Q: A phenylalanine is the only aromatic residue at this site on a DUF2917 domain-containing protein from Xanthomonadales. What does a nanobody need to bind there?

The target is: MGLSDAPIASRAKGTISGWEPGTEFSLENGQVWKVLKGKLRLDSPRESPEIRVVPGIAGRWFLEVDPELPKARVYRID

The starting nanobody is: QVQLQESGGGLVQSGGSLRLSCAASRNTFIVTFMGWYRQAPGNQRELVASITDRGTTKYVDSVKGRFTISRDIAENTVYLQMNSLNPEDTAVYYCKGNWIGYDEWLAYWGKGTQVTVSS

This is the structural model for those sequences.
Amino acid sequence: MGLSDAPIASRAKGTISGWEPGTEFSLENGQVWKVLKGKLRLDSPRESPEIRVVPGIAGRWFLEVDPELPKARVYRID
Amino acid sequence: QVQLQESGGGLVQSGGSLRLSCAASRNTFIVTFMGWYRQAPGNQRELVASITDRGTTKYVDSVKGRFTISRDIAENTVYLQMNSLNPEDTAVYYCKGNWIGYDEWLAYWGKGTQVTVSS
């Protein structure tokens, strides 16, 4: 269950200016992830950034745009 | 719920060294980032050095080659070795950590430790 998965690294499609519940992240690897929890407005938009989707506890996933910044709780919808 | 305790600050002569430590309380959360920030009077708090769960380090340009961040995973502790200190390094240094909890991302700050570099 939880931590047996590895982080998923991919470039995000398009520009990321922030997120909120309901925001969808389309990744160049073909995956689509939707925000369940978390809200953030970025100081500067990120153009097609490298991102990670990091496994958490009990099968949860978190999307990291920048290691220093808050992560979004996400789930896969594709 | 995670408490961070900084230590190792103080007064040091220019050219000297200090080693800062930041111990995180025991917890079950997944640490993804730990960093040292500093704030001098009248300035905004700035990232000085950071280390991620993958071991990737980052430094502000003014400290590269002089400061080294490291961590002890078993002891939940991050360190900042500060060499060749100069008066412009004078600031309150804060430890910050980012964790993945059950349902949300979490961040906690330490109370800060004063570093004063005299000429």
């Amino acid at each position: 269950m939880g931590l047996s998965d590895a982080p998923i690294a991919s470039r995000a499609k398009g520009t990321i200016s922030g997120w909120e519940p309901g925001t969808e992240f389309s990744l160049e690897n073909g995956q689509v992830w939707k925000v369940l929890k978390g809200k953030l407005r970025l100081d500067s938009p990120r153009e097609s950034p490298e991102i990670r989707v990091v496994p958490g506890i009990a099968g949860r996933w978190f999307l990291e745009v920048d290691p220093e910044l808050p992560k979004a709780r996400v789930y896969r919808i594709d | 719920q995670v408490q961070l305790q900084e230590s190792g600050g103080g007064l040091v002569q220019s050219g000297g060294s200090l080693r800062l430590s930041c111990a995180a309380s025991r917890n079950t959360f997944i640490v993804t980032f730990m960093g040292w920030y500093r704030q001098a009077p009248g300035n905004q708090r700035e990232l000085v050095a950071s280390i991620t769960d993958r071991g990737t380090t980052k430094y502000v340009d003014s400290v590269k080659g002089r400061f080294t961040i490291s961590r002890d995973i078993a002891e939940n502790t991050v360190y900042l070795q500060m060499n060749s200190l100069n008066p412009e390094d004078t600031a309150v240094y804060y430890c910050k950590g980012n964790w993945i909890g059950y349902d949300e991302w979490l961040a906690y700050w330490g109370k800060g430790t004063q570093v004063t570099v005299s000429s």

A: Its mutants offer clues, each built on and compared with the current lead, the best design so far. All structures and binding effects here are model predictions, not experimental findings.

Q: What do Thr32→Trp and Phe33→Ile do in the binder's CDR1?

A: Thr32 hydrogen-bonds to target Lys71, and Phe33 rests on target Pro67 and Glu68. The mutant comes out far behind in the prediction. It has no reliable placement, so contacts cannot explain the loss.

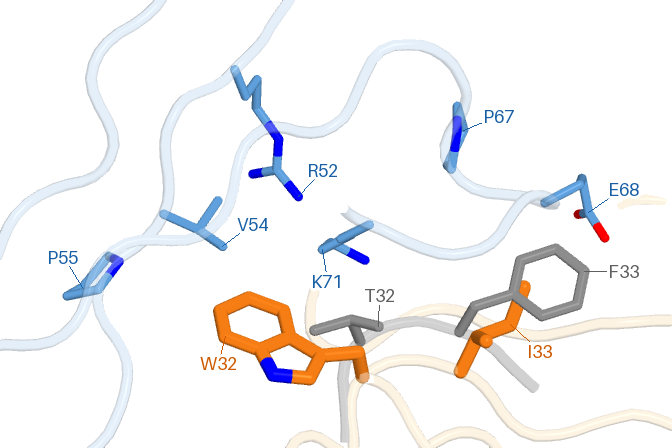
Thr32→Trp and Phe33→Ile near target Pro67, Glu68 and Lys71, with old side chains gray, new ones orange and target residues blue. Throughout, dashed lines are the polar contacts of just the one model drawn; the description keeps to bonds found in a majority of the models.

Q: And Ile100→Phe with Trp105→Leu, in CDR3?

A: Ile100 touches target Val54, Phe62 and Lys71, while Trp105 lies against target Leu69, Pro70 and Lys71. Predicted affinity decreases sharply. The binding geometry is uncertain, and neither swap can be blamed alone.

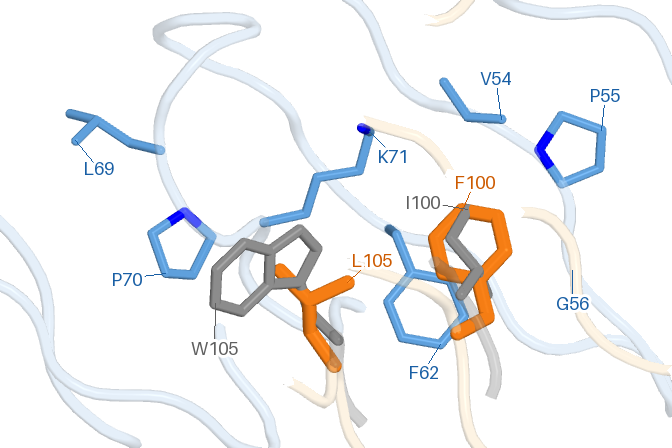
Ile100→Phe and Trp105→Leu beside target Val54, Phe62, Pro70 and Lys71.

Q: What about Phe33→Trp with Arg54→Glu?

A: Phe33 meets target Pro67 and Glu68, and Arg54 in CDR2 sits against the like-charged target Arg52. The pair is predicted to strengthen binding and becomes the current lead. Trp33 keeps the same partners, while Glu54 forms a salt bridge with target Arg52. Turning repulsion into attraction is a plausible reason, though that swap is not isolated.

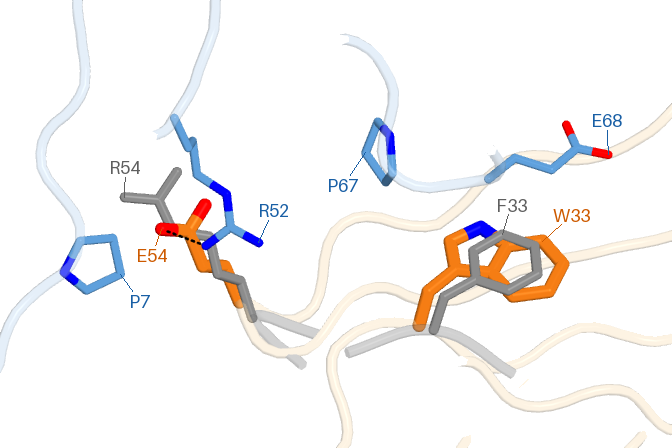
Phe33→Trp and Arg54→Glu with target Arg52, Pro67 and Glu68.

Q: How do Thr32→Met and Trp105→Ile fare?

A: Both original residues touch target Lys71, Thr32 with a hydrogen bond. These swaps are expected to hurt badly and are dropped. No dependable structure emerges to show why.

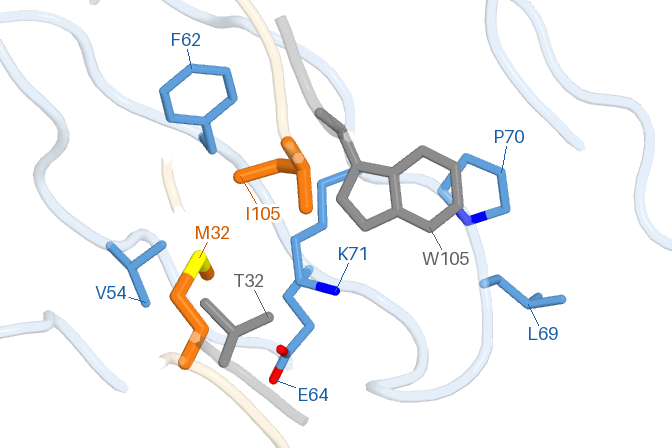
Thr32→Met and Trp105→Ile near target Glu64, Pro70 and Lys71.

Q: Suppose CDR3 takes Asn98→Pro, Gly101→Ala and Glu104→Arg?

A: Asn98 hydrogen-bonds to the target backbone at Pro67 and Glu68. Gly101 grazes target Ile57 and Phe62, and Glu104 grazes the latter. The prediction puts this mutant far behind, with no settled pose. Proline cannot donate asparagine's hydrogen bonds, which may contribute.

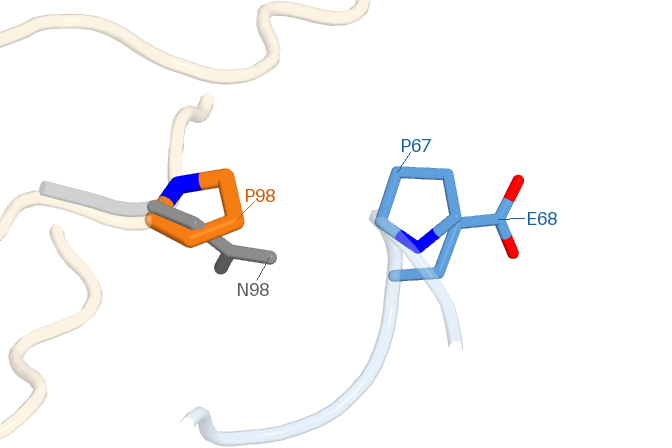
Asn98→Pro beside target Pro67 and Glu68.

Q: What follows from Trp33→Phe with Trp99→Tyr?

A: Trp33 covers target Pro67 and Glu68, while Trp99 in CDR3 has no lasting target contact. Predicted affinity increases, making this the current lead. The restored Phe33 touches the same residues and Tyr99 finds no steady partner, so the contacts leave the gain unexplained.

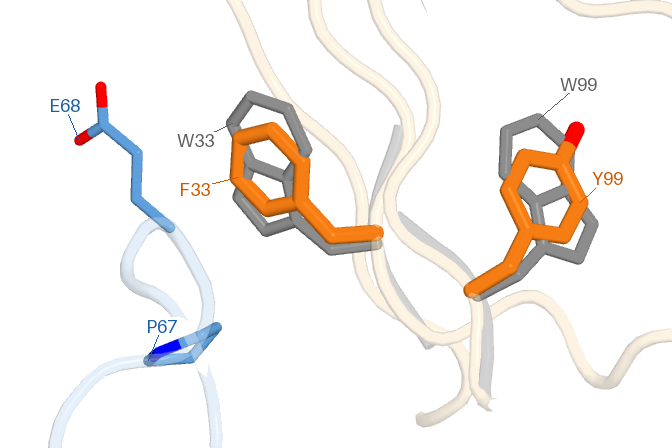
Trp33→Phe and Trp99→Tyr with target Pro67 and Glu68.

Q: And Ile30→Val, Phe33→Lys and Trp105→Phe together?

A: Ile30 in CDR1 touches target Gly56, while Phe33 and Trp105 line the target loop from Pro67 to Lys71. The combination is predicted to be very harmful. Without a trustworthy pose, poorer packing along that loop is only a guess.

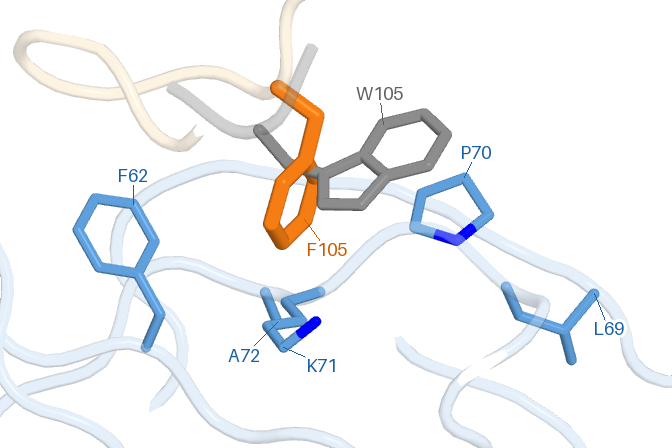
Trp105→Phe near target Leu69, Pro70 and Lys71.

Q: What of Tyr102→Asp, Glu104→Asp and Trp105→Tyr in CDR3?

A: Tyr102 leans on target Ile57 and makes a backbone hydrogen bond to target Arg60. Glu104 skims target Phe62, and Trp105 spans target Leu69 to Lys71. This mutant is predicted to weaken binding. Asp104 gains a salt bridge to target Lys37 and the backbone bond survives, but packing on target Ile57 and Leu69 disappears, perhaps outweighing the new charge pair.

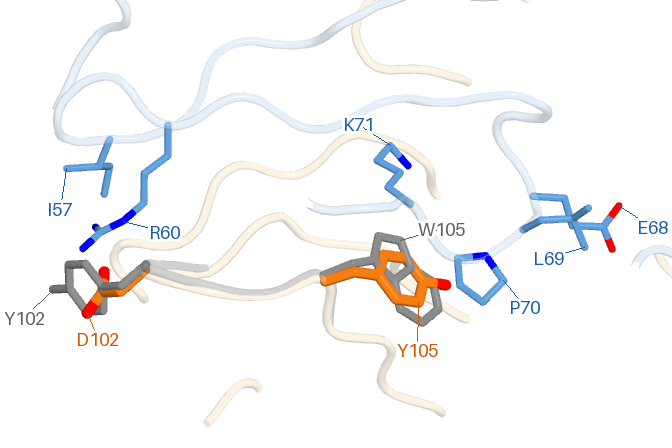
Trp105→Tyr and Tyr102→Asp with target Ile57, Arg60, Leu69 and Lys71.

Q: How about Phe29→Leu, Glu104→Asn and Leu106→Phe?

A: Phe29 in CDR1 and Leu106 in CDR3 lack steady target contacts, and Glu104 only brushes target Phe62. The mutant comes out ahead in the prediction and is now the current lead. Asn104 merely grazes target Lys37 and Phe62, and the other two still have no steady partner. Elsewhere, binder Glu54 reaches target Pro7, binder Lys96 bonds to the backbone of target Glu68, and binder Trp105 trades target Leu69 for Lys37. The benefit may therefore be indirect, through how the loops settle.

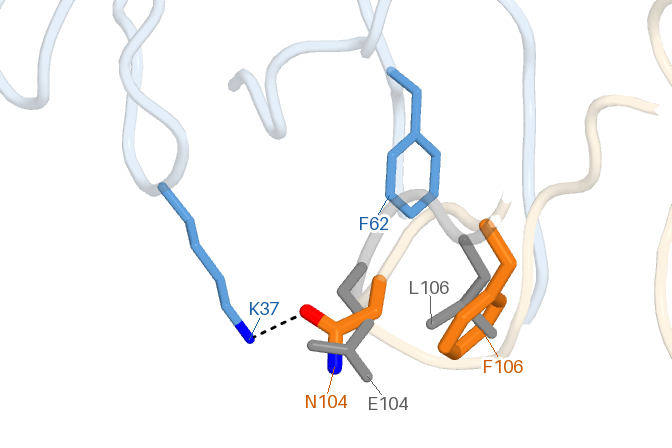
Glu104→Asn and Leu106→Phe with target Lys37 and Phe62.

Q: What does Tyr102→Met do alone?

A: Tyr102 now lies against target Ile57 and Arg60, hydrogen-bonding to the latter. The swap is expected to hurt. Methionine keeps both partners and a backbone hydrogen bond, but binder Trp105 loses target Lys37, Gly38 and Phe62. Tyrosine may help position the rest of CDR3.

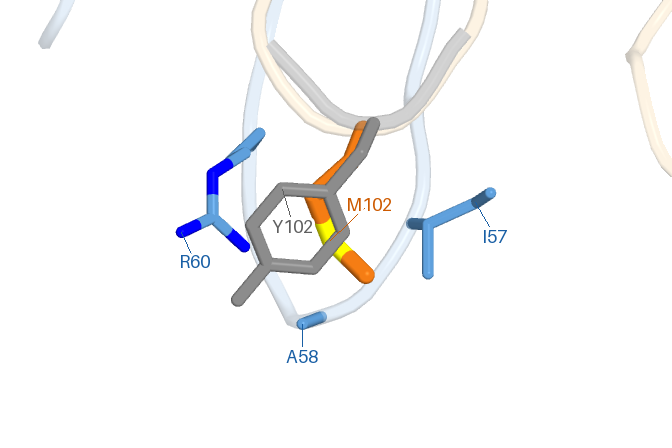
Tyr102→Met beside target Ile57, Ala58 and Arg60.

Q: And Asp53→Ser, in CDR2?

A: Asp53 forms a salt bridge with target Arg52. The swap is predicted to be harmless but no improvement, so Asp53 stays. Serine hydrogen-bonds to the same arginine, with some reshuffling of other contacts, suggesting that a neutral polar group can suffice.

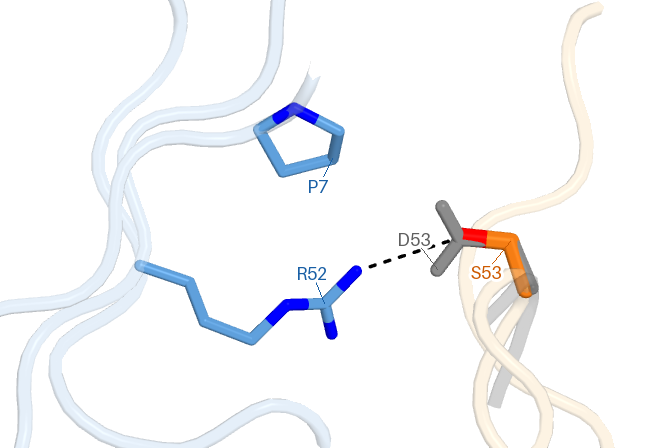
Asp53→Ser with target Pro7 and Arg52.

Q: What happens with Ile100→Val?

A: Ile100 nestles against target Val54, Phe62 and Lys71. Predicted affinity decreases. Valine, one carbon smaller, no longer reaches target Val54, and binder Glu54 and Trp105 also lose some packing. It probably underfills this spot.

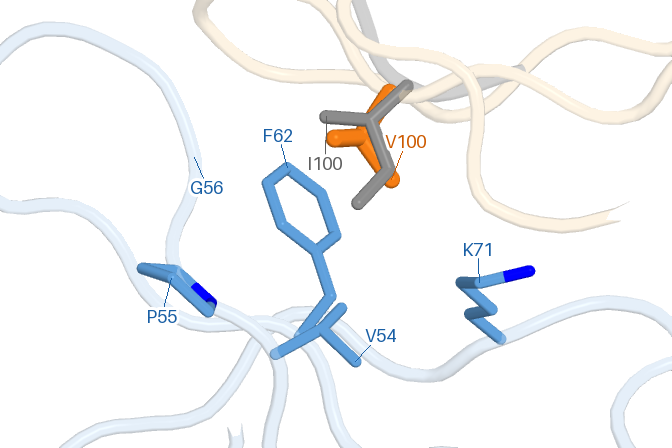
Ile100→Val near target Val54, Phe62 and Lys71.

Q: And Ile30→Val with Tyr102→Trp?

A: Ile30 contacts target Gly56, and Tyr102 holds target Ile57 and Arg60. In the prediction, this pair falls behind. Val30 loses its contact, and Trp102 adds target Ala58 but gives up hydrogen bonding to target Arg60. Binder Trp105 sheds the same contacts as with Met102, hinting again at a shifted CDR3, though either swap could be responsible.

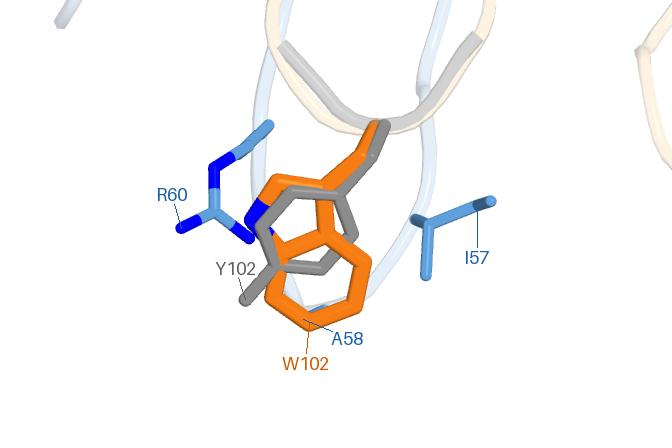
Tyr102→Trp beside target Ile57, Ala58 and Arg60.

Q: What about Thr52→Leu in the binder's CDR2?

A: Thr52 touches target Pro67. Leucine is predicted to be helpful and joins the current lead. It packs against both Pro67 and Arg52 of the target. Binder Thr32 gains hydrogen bonds to target Arg52 and Glu64, and binder Leu47 meets target Glu68, although binder Glu54 loses its salt bridge and packing. A snugger nonpolar fit and the new bonds seem to more than compensate.

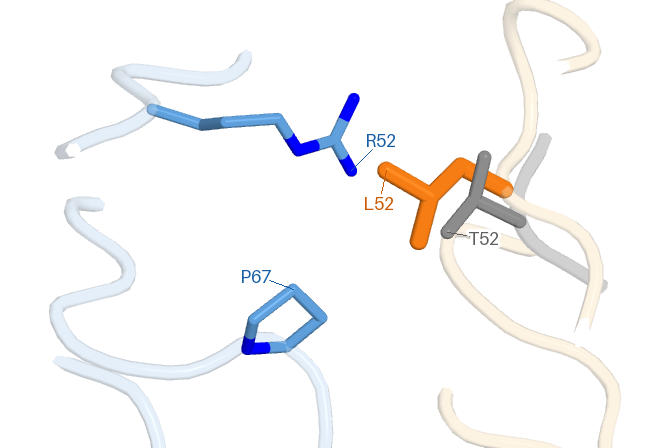
Thr52→Leu with target Arg52 and Pro67.

Q: How does Trp105→Lys fare?

A: Trp105 now spreads across target Lys37, Gly38, Phe62, Pro70, Lys71 and Ala72. This swap is predicted to weaken binding severely, and no reliable pose remains. Lysine probably cannot replace the broad ring, and it brings positive charge toward the target's lysines.

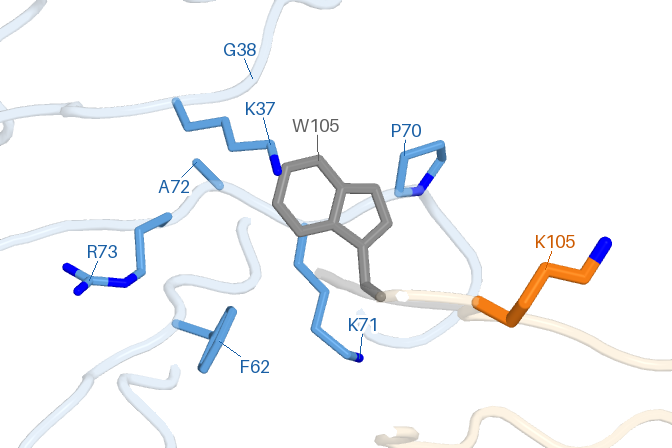
Trp105→Lys, laid onto the earlier design's pose, near target Lys37, Phe62, Pro70 and Lys71.

Q: And Leu52→Glu?

A: Binder Leu52 rests on target Arg52 and Pro67. Predicted affinity drops steeply. Binder Glu52 and Glu54 both form salt bridges with that arginine, but Glu52 lies near the like-charged target Glu64, and the recent gains at binder Thr32 and Leu47 vanish. Repulsion and the cost of burying a charge likely outweigh the bridges.

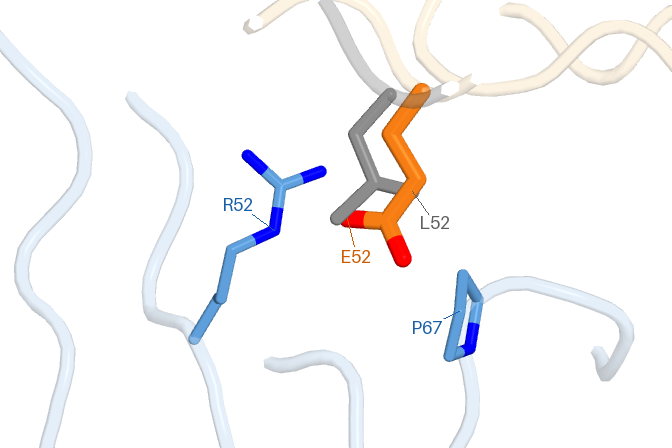
Leu52→Glu with target Arg52 and Pro67.

Q: What do Ile100→Leu and Trp105→Tyr do?

A: Ile100 touches target Phe62 and Lys71, both also part of Trp105's broad patch. The mutant is expected to hurt greatly. Leu100 loses target Lys71, Tyr105 covers only target Leu69 to Lys71, and binder Thr32 and Leu52 let go of target Arg52. Despite some new packing elsewhere, side-chain shape seems to matter at one or both positions.

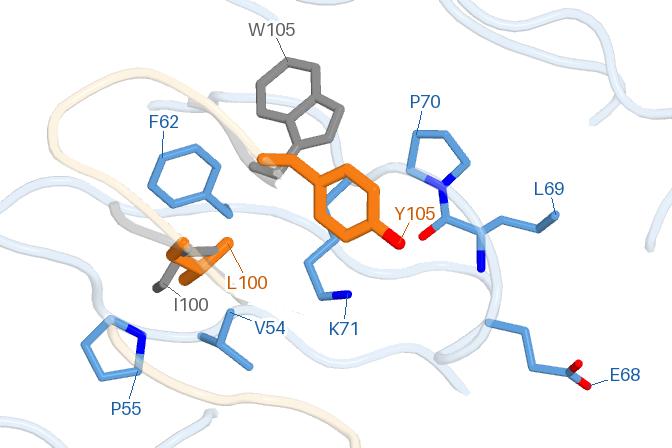
Trp105→Tyr and Ile100→Leu near target Phe62, Leu69, Pro70 and Lys71.

Q: Which design is best overall?

A: The lead that gains Leu52, which is predicted to be far ahead of the start, with a confidently modelled interface. It carries Phe29→Leu, Thr52→Leu, Arg54→Glu, Trp99→Tyr, Glu104→Asn and Leu106→Phe.

Its sequence is: QVQLQESGGGLVQSGGSLRLSCAASRNTLIVTFMGWYRQAPGNQRELVASILDEGTTKYVDSVKGRFTISRDIAENTVYLQMNSLNPEDTAVYYCKGNYIGYDNWFAYWGKGTQVTVSS

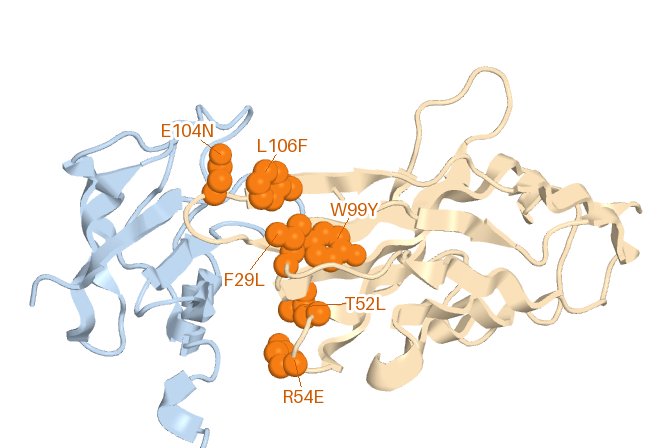
The whole final complex, with the target pale blue, the binder pale orange and side chains that differ from the start as orange spheres.

Q: So what does this target want from a binder?

A: The predictions favor a CDR3 with a broad tryptophan at 105 and isoleucine at 100, both against target Phe62 and Lys71, and tyrosine at 102 against target Ile57 and Arg60. Binder Asp103, never varied, pairs with target Lys37, Arg60 and Arg73.

Elsewhere on the binder, they favor nonpolar leucine at 52, accept aspartate or serine at 53, and lean away from positive charge at 54, beside target Arg52. Small, polar Thr32, aromatic Phe33 and hydrogen-bonding Asn98 look worth keeping, though that evidence comes from combined swaps.

They disfavor replacing Trp105 or Tyr102, shrinking Ile100, and adding a salt bridge that puts an acid beside target Glu64.